Interviewer: The target is a bacterial acylphosphatase, with this sequence: MSRVKLRIRGRVQGVGFRHFARLEAEKYGLVGHTKNRIDGSVEIEVQGDKTSIQSFIGAMHIGPGYAEVGSVEITEIEENPYEKTFRVIF

The starting nanobody, numbered sequentially rather than by an antibody scheme, is: QVQLVESGGGLVQSGDSLRLSCTASGRISDDDEMGWYRQAPGKRRELVADINYEGESNYADSVKGRFTISRDNTKDTVYLQMNSLKPEDTAVYYCNAESYLLYPAYWGKGTQVTVSS

The predicted pose of the binder on its target:
Amino acid sequence: MSRVKLRIRGRVQGVGFRHFARLEAEKYGLVGHTKNRIDGSVEIEVQGDKTSIQSFIGAMHIGPGYAEVGSVEITEIEENPYEKTFRVIF
Amino acid sequence: QVQLVESGGGLVQSGDSLRLSCTASGRISDDDEMGWYRQAPGKRRELVADINYEGESNYADSVKGRFTISRDNTKDTVYLQMNSLKPEDTAVYYCNAESYLLYPAYWGKGTQVTVSS
Repeated sequence: MSRVKLRIRGRVQGVGFRHFARLEAEKYGLVGHTKNRIDGSVEIEVQGDKTSIQSFIGAMHIGPGYAEVGSVEITEIEENPYEKTFRVIF
Repeated sequence: QVQLVESGGGLVQSGDSLRLSCTASGRISDDDEMGWYRQAPGKRRELVADINYEGESNYADSVKGRFTISRDNTKDTVYLQMNSLKPEDTAVYYCNAESYLLYPAYWGKGTQVTVSS
């Protein structure tokens, strides 16, 4: 089990990216959270099986239909064993 | 299909207040987030505030303490109370709803807010 933080830049806010991320995380059994950043980026922390995280990252490079993903920055971070869902946070 | 209709924009002086309203017509789910974005001439559209169904909210640093987002789920309406307006708040303000159902997002046509010094 591992945890990563993604910072997604481009035309990615107001396009349903956070819900897209939640649906993809649930599809792969991943936990974590996502939020809009004031700099226009979407931040995601996602945790679970390494293979599932790779599939999730692939989906984030695509995004929902109206998104234009410019970059996806990925950082390994410390696990949170108490998270049990994937949530949109504020 | 959902339509978002904004109202409440206008021309005001620095220090004034305005209240924007945005009403959704059509199908809106309990999971939808609603929010306000703004776009000044020559700038990119930026997040001003968003709010989920439960009332949790997030604000741009430039408006924190001056603007308040709220929603009335019985009317499918989101509000932006804008106090202590500044000329730099001048922009077209857009209502947005993000939905996971059929389409990922909906946008209003925008309402102009102009703050003179």

Designer: All structures and binding outcomes here are computed predictions, and none has experimental support.

Interviewer: What does L102V do in the nanobody's CDR3?

Designer: It is predicted to impair binding. L102 has no stable contact with the target, yet with valine the binder cannot be placed reliably. The contacts don't explain this, though a β-branched residue might alter the loop's shape.

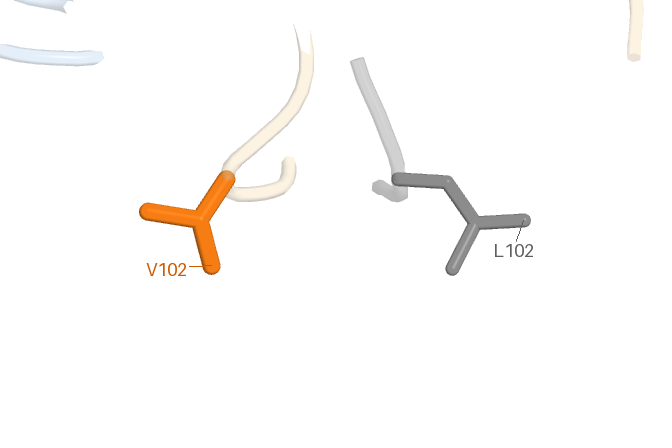
L102V laid onto the earlier pose, with the old side chain gray, the new one orange and no target residue (blue in other close-ups) near enough to draw. Dashes in these pictures mark polar contacts in a single prediction; a bond that most other predictions lack is treated as absent in the text.

Interviewer: And Y100D, in the same loop?

Designer: Predicted binding is about the same. Tyrosine rests against the target's L23, whereas aspartate meets its H19 and forms a salt bridge with its R22. The binder's P104 also loses contact with target Y66, so gains and losses may cancel. The baseline remains the starting design.

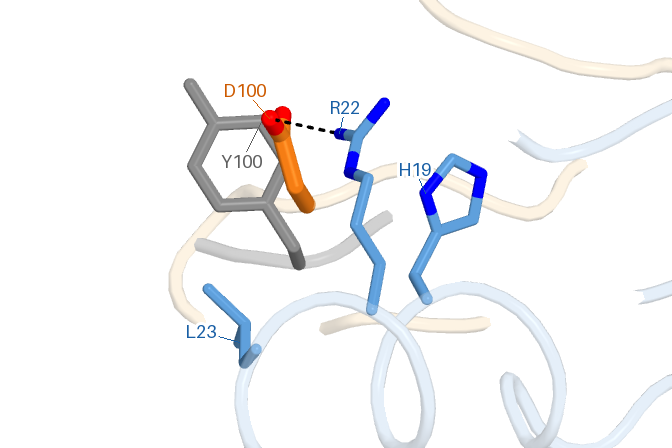
Y100D with target residues H19, R22 and L23.

Interviewer: What about E56D+N58D in CDR2?

Designer: The modelled interface deteriorates. In the baseline, E56 grazes the target's R87 and F90, and N58 lies against F90. With two aspartates, the binding position becomes uncertain. Extra negative charge may be unwelcome here, but I can't separate the changes.

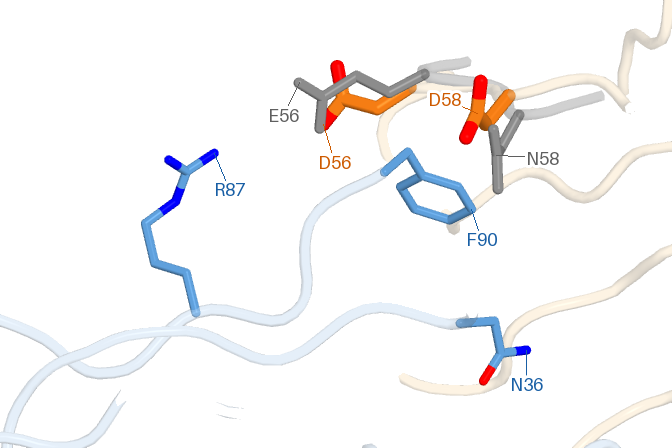
E56D+N58D with target residues N36, R87 and F90.

Interviewer: How does N58R fare?

Designer: It is predicted to bind better and becomes the baseline. Arginine keeps the F90 contact and adds a hydrogen bond to the backbone of target N36, probably thanks to its reach and its hydrogen-bond donors.

The interface shifts too. The binder's E33 trades its contacts with H19 for a salt bridge to R18, its Y37 hydrogen-bonds to Q13, and its L47 settles against I38. Its D31 gives up a salt bridge with R22.

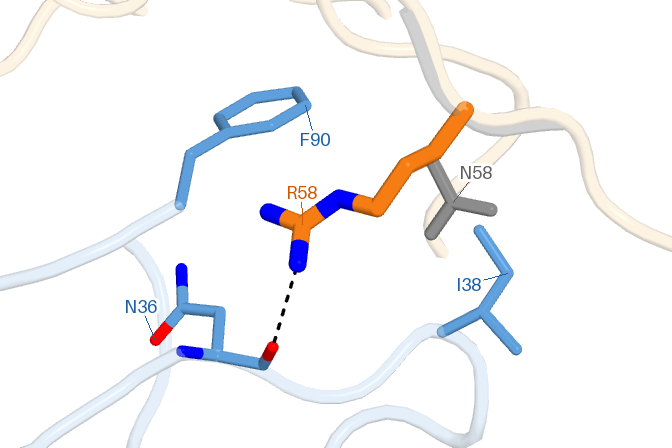
N58R with target residues N36, I38 and F90, the old binder laid onto the new pose.

Interviewer: What happens with E33M in CDR1?

Designer: It is expected to reduce affinity sharply. Glutamate pairs with the target's R18 and touches F90, while the methionine variant finds no dependable placement. Methionine could offer a greasy surface to F90 but cannot balance arginine's charge, which suggests the salt bridge matters.

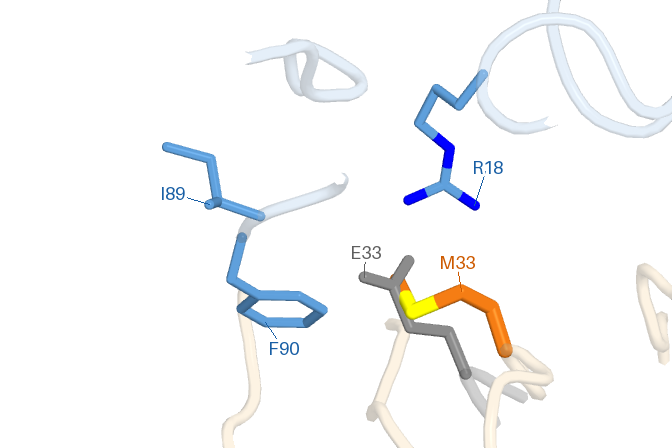
E33M with target residues R18, I89 and F90.

Interviewer: And A105G in CDR3?

Designer: The modelled interface improves, so G105 joins the baseline. Alanine sits against target G14, which glycine only brushes. However, the binder's E98 regains a hydrogen bond to the G14 backbone, and its P104 returns to target Y66. Glycine's flexibility may let these neighbours settle more favorably.

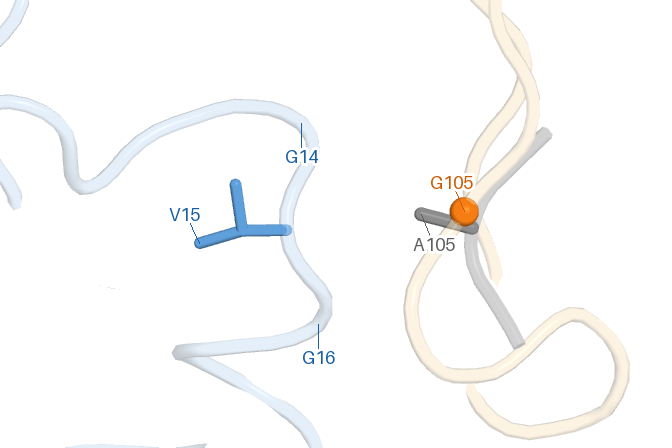
A105G with target residues G14, V15 and G16.

Interviewer: What does N96L do, at the base of CDR3?

Designer: It leaves predicted binding essentially unchanged. Asparagine now makes only glancing contact with target G14, and leucine fits against it more closely. A glycine offers little hydrophobic surface to bury, which may limit the benefit. N96 stays.

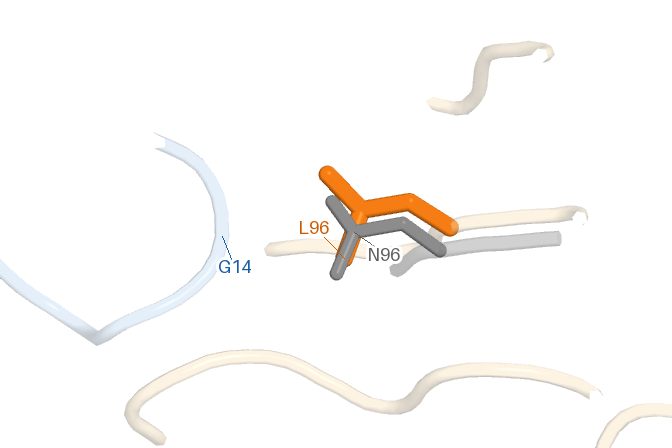
N96L with target residue G14.

Interviewer: Suppose CDR3 takes Y100G+Y103F?

Designer: The prediction is level with the baseline, which stands. Y100 lies against target H19 and hydrogen-bonds to it through its own backbone, while glycine only skims that area. Y103 contacts the target's G16, H19 and P64, but phenylalanine just grazes the first two. The binder's L101 picks up a backbone hydrogen bond to H19, perhaps compensating for the lost packing.

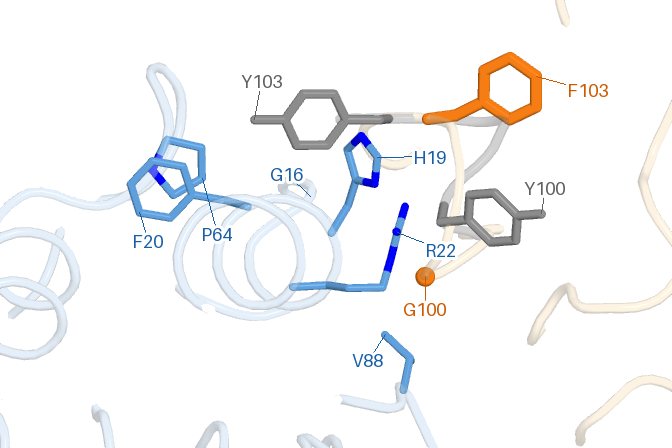
Y100G+Y103F with target residues G16, H19, F20, R22, P64 and V88.

Interviewer: What about reversing a CDR2 charge with E56R?

Designer: No real shift in affinity is expected, and E56 stays. Both side chains lean on the target's F90. That contact probably uses their aliphatic stems, making the terminal charge unimportant.

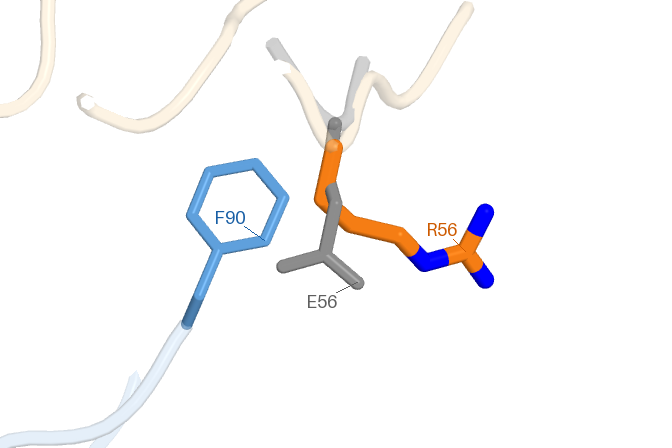
E56R with target residue F90.

Interviewer: And N52K, also in CDR2?

Designer: That variant is predicted to bind worse. Asparagine and lysine both contact target F90, so the contacts give no clear explanation. A longer, positive side chain may be harder to accommodate here.

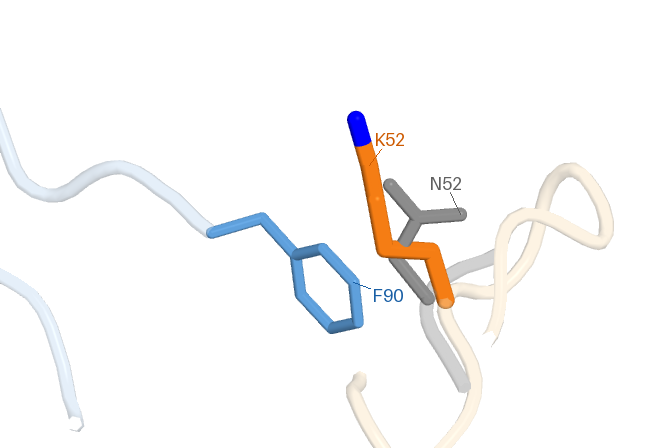
N52K with target residue F90.

Interviewer: How does I51V+L101S turn out?

Designer: The pair is expected to enhance affinity, and both changes enter the baseline. Position 51 in CDR2 has only marginal contact with target F90 either way. In CDR3, L101 has no persistent partner, whereas S101 hydrogen-bonds through its backbone to target H19. The binder's Y103 loses its packing on G16. A small polar residue may help the loop present its backbone, but neither change is tried alone, so the credit belongs to the pair.

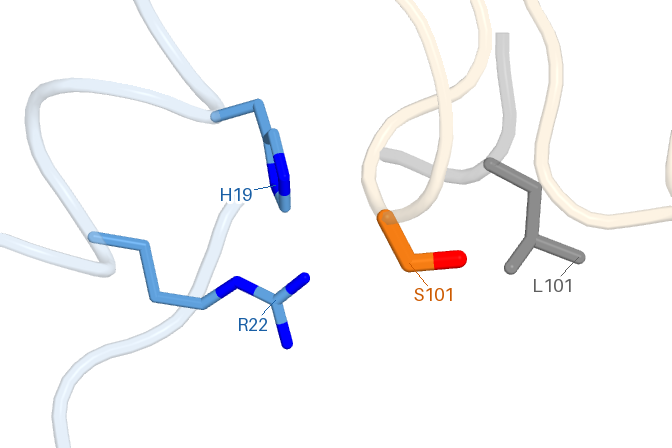
L101S with target residues H19 and R22.

Interviewer: What does L102V do on this baseline?

Designer: This time the modelled interface is about as good as before, and L102 stays. Leucine lightly touches target H19, and valine has no lasting contact. Since this change is predicted to impair binding in the starting design, its effect seems to depend on the surrounding sequence.

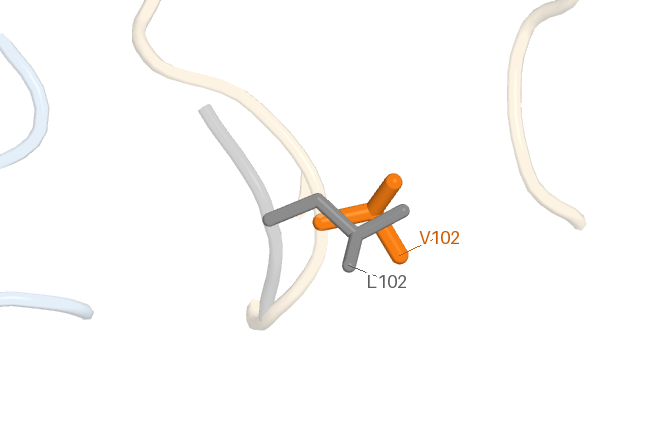
L102V, with no target residue close enough to draw.

Interviewer: And Y59R in CDR2?

Designer: Predicted binding holds steady, so the baseline keeps tyrosine. Either residue only skirts the target's I38, suggesting that this position lies at the rim, where arginine finds no new partner.

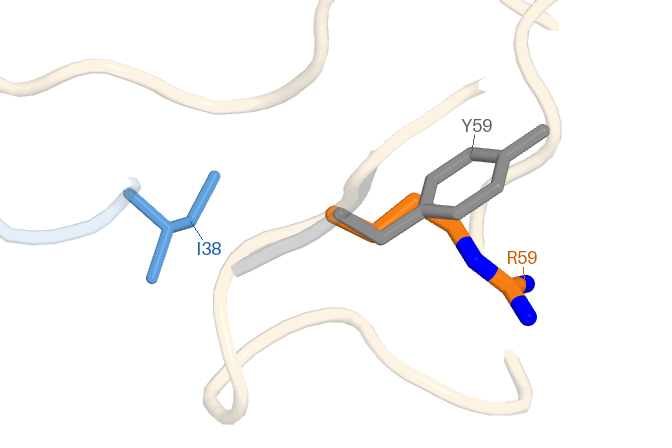
Y59R with target residue I38.

Interviewer: What if CDR3 takes G105F?

Designer: Expected affinity stays much the same, and glycine remains. G105 brushes the target's G14, V15 and G16, while phenylalanine packs against G14, V15 and Y66. There is evidently room for a ring, so small size alone can't explain the earlier gain. Added packing may make up for lost flexibility.

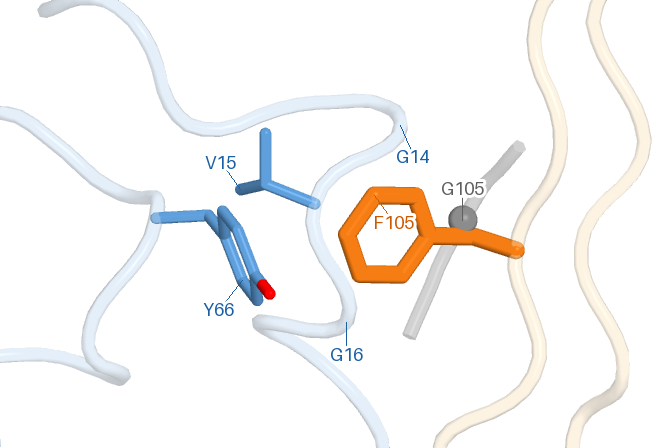
G105F with target residues G14, V15, G16 and Y66.

Interviewer: How about N52R+Y100W, across CDR2 and CDR3?

Designer: The modelled interface deteriorates badly. Position 52 still contacts target F90 and position 100 still contacts V88, but tryptophan lacks the backbone hydrogen bond that Y100 makes to H19. The N52K result casts suspicion on a long, positive residue at 52, though tryptophan's bulk could also disturb CDR3. This step can't apportion the loss.

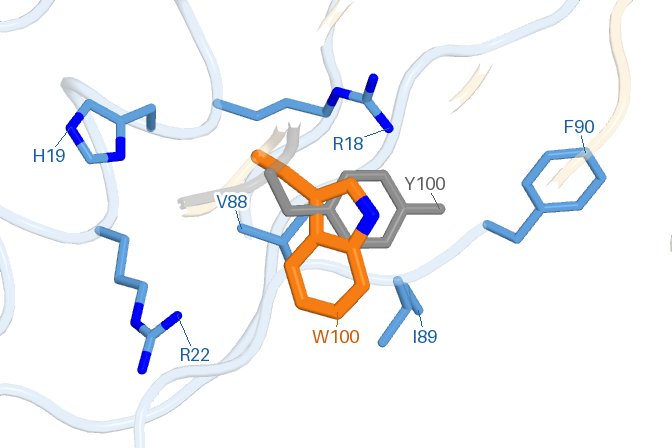
Y100W with target residues R18, H19, R22, V88, I89 and F90.

Interviewer: What follows from E98L in CDR3?

Designer: It is predicted to bind far worse. Glutamate nestles against target G14, hydrogen-bonds to the backbone of G14 and G16, and forms a salt bridge with R18. With leucine, no trustworthy arrangement of the complex emerges. Backbone NH groups beside an arginine make a natural site for an anion, and a hydrocarbon side chain can satisfy neither.

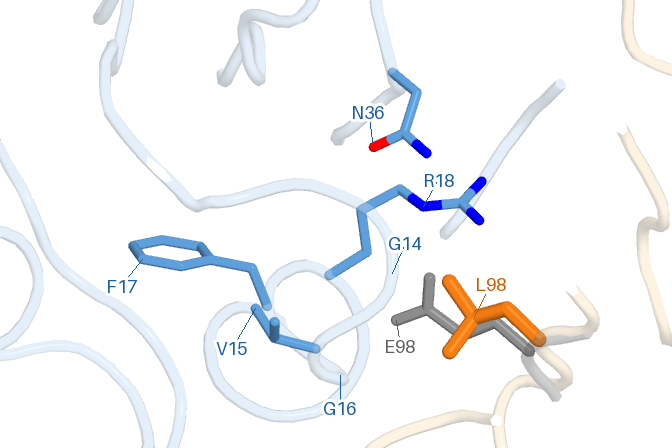
E98L with target residues G14, V15, G16, F17, R18 and N36.

Interviewer: And Y59D+N96L?

Designer: Together they are expected to reduce affinity. Position 59 stays at the fringe of target I38, and leucine again presses on G14 where asparagine hardly reaches. But the binder's E98 loses both its hydrogen bond and its packing with G14, which may account for the decline. N96L alone is neutral on an earlier baseline, so the cause could be Y59D, the combination or the altered context.

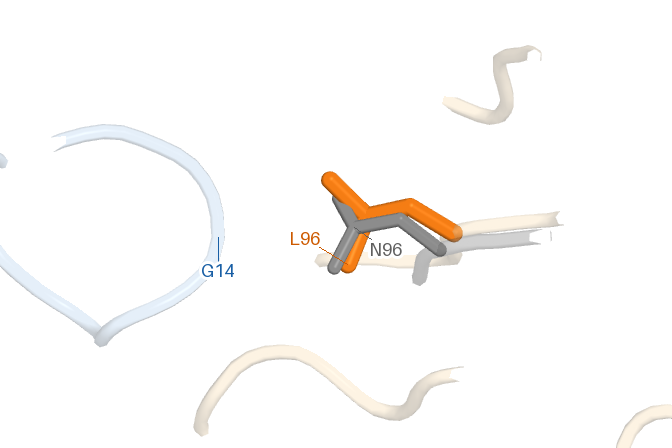
N96L with target residue G14.

Interviewer: What does R58E do in CDR2?

Designer: It is predicted to impair binding severely. Arginine hydrogen-bonds to the backbone of target N36 and lies against I38 and F90, whereas the glutamate variant has no well-defined binding position. Glutamate is shorter and cannot donate that bond. The result also fits the predicted decline with the earlier pair containing N58D.

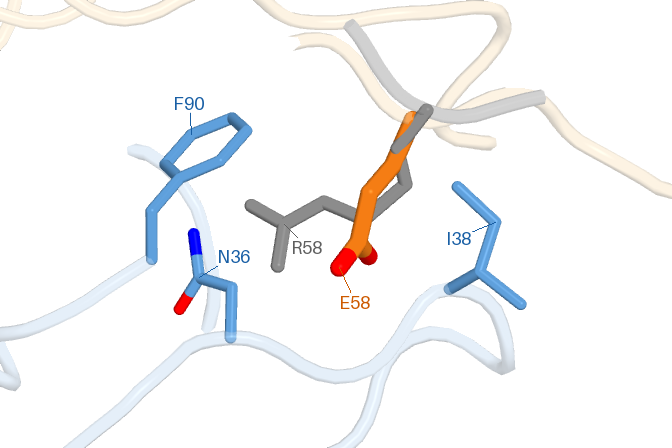
R58E with target residues N36, I38 and F90.

Interviewer: Which design comes out best overall?

Designer: The one carrying I51V+N58R+L101S+A105G. It is predicted to bind far better than the start, and its interface is modelled with confidence. Its sequence is: QVQLVESGGGLVQSGDSLRLSCTASGRISDDDEMGWYRQAPGKRRELVADVNYEGESRYADSVKGRFTISRDNTKDTVYLQMNSLKPEDTAVYYCNAESYSLYPGYWGKGTQVTVSS

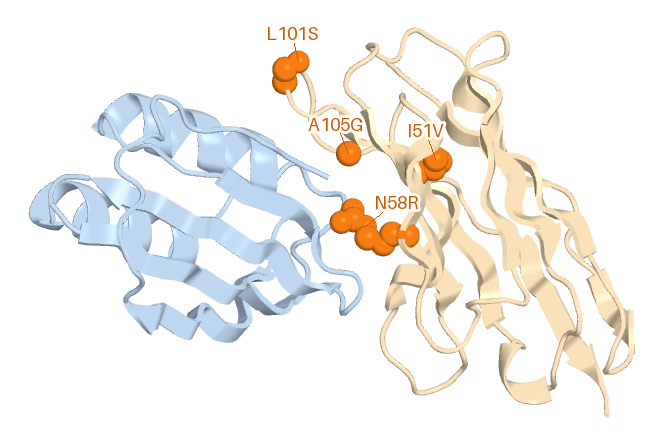
The whole final complex, with the target pale blue, the binder pale orange and the side chains that differ from the start as orange spheres.

Interviewer: So what does this target want from a binder?

Designer: The predictions favor acidic side chains around the target's R18. The binder's E98 pairs with it while gripping the G14–G16 backbone, and E33 supplies a second salt bridge. At binder position 58, they favor arginine, a long hydrogen-bond donor that reaches the target's N36 backbone and lies against I38 and F90.

The binder's E33, D50, N52 and E56 also gather around F90. Its framework contributes Y37 at Q13, L47 at I38 and W107 at G14, although no step varies those three. In CDR3, the favored design offers backbone hydrogen bonds to target H19 from positions 100 and 101, with serine at 101 introduced alongside V51. Glycine does better than alanine at 105, and phenylalanine does about as well as glycine.

The predictions argue against hydrophobic replacements for E33 or E98, an acid at 58, and probably long, positive residues at 52. Extra packing at 96 or 105 brings no predicted gain by itself, so preserving the salt bridges to R18 and the hydrogen bonds to the target's backbone comes first.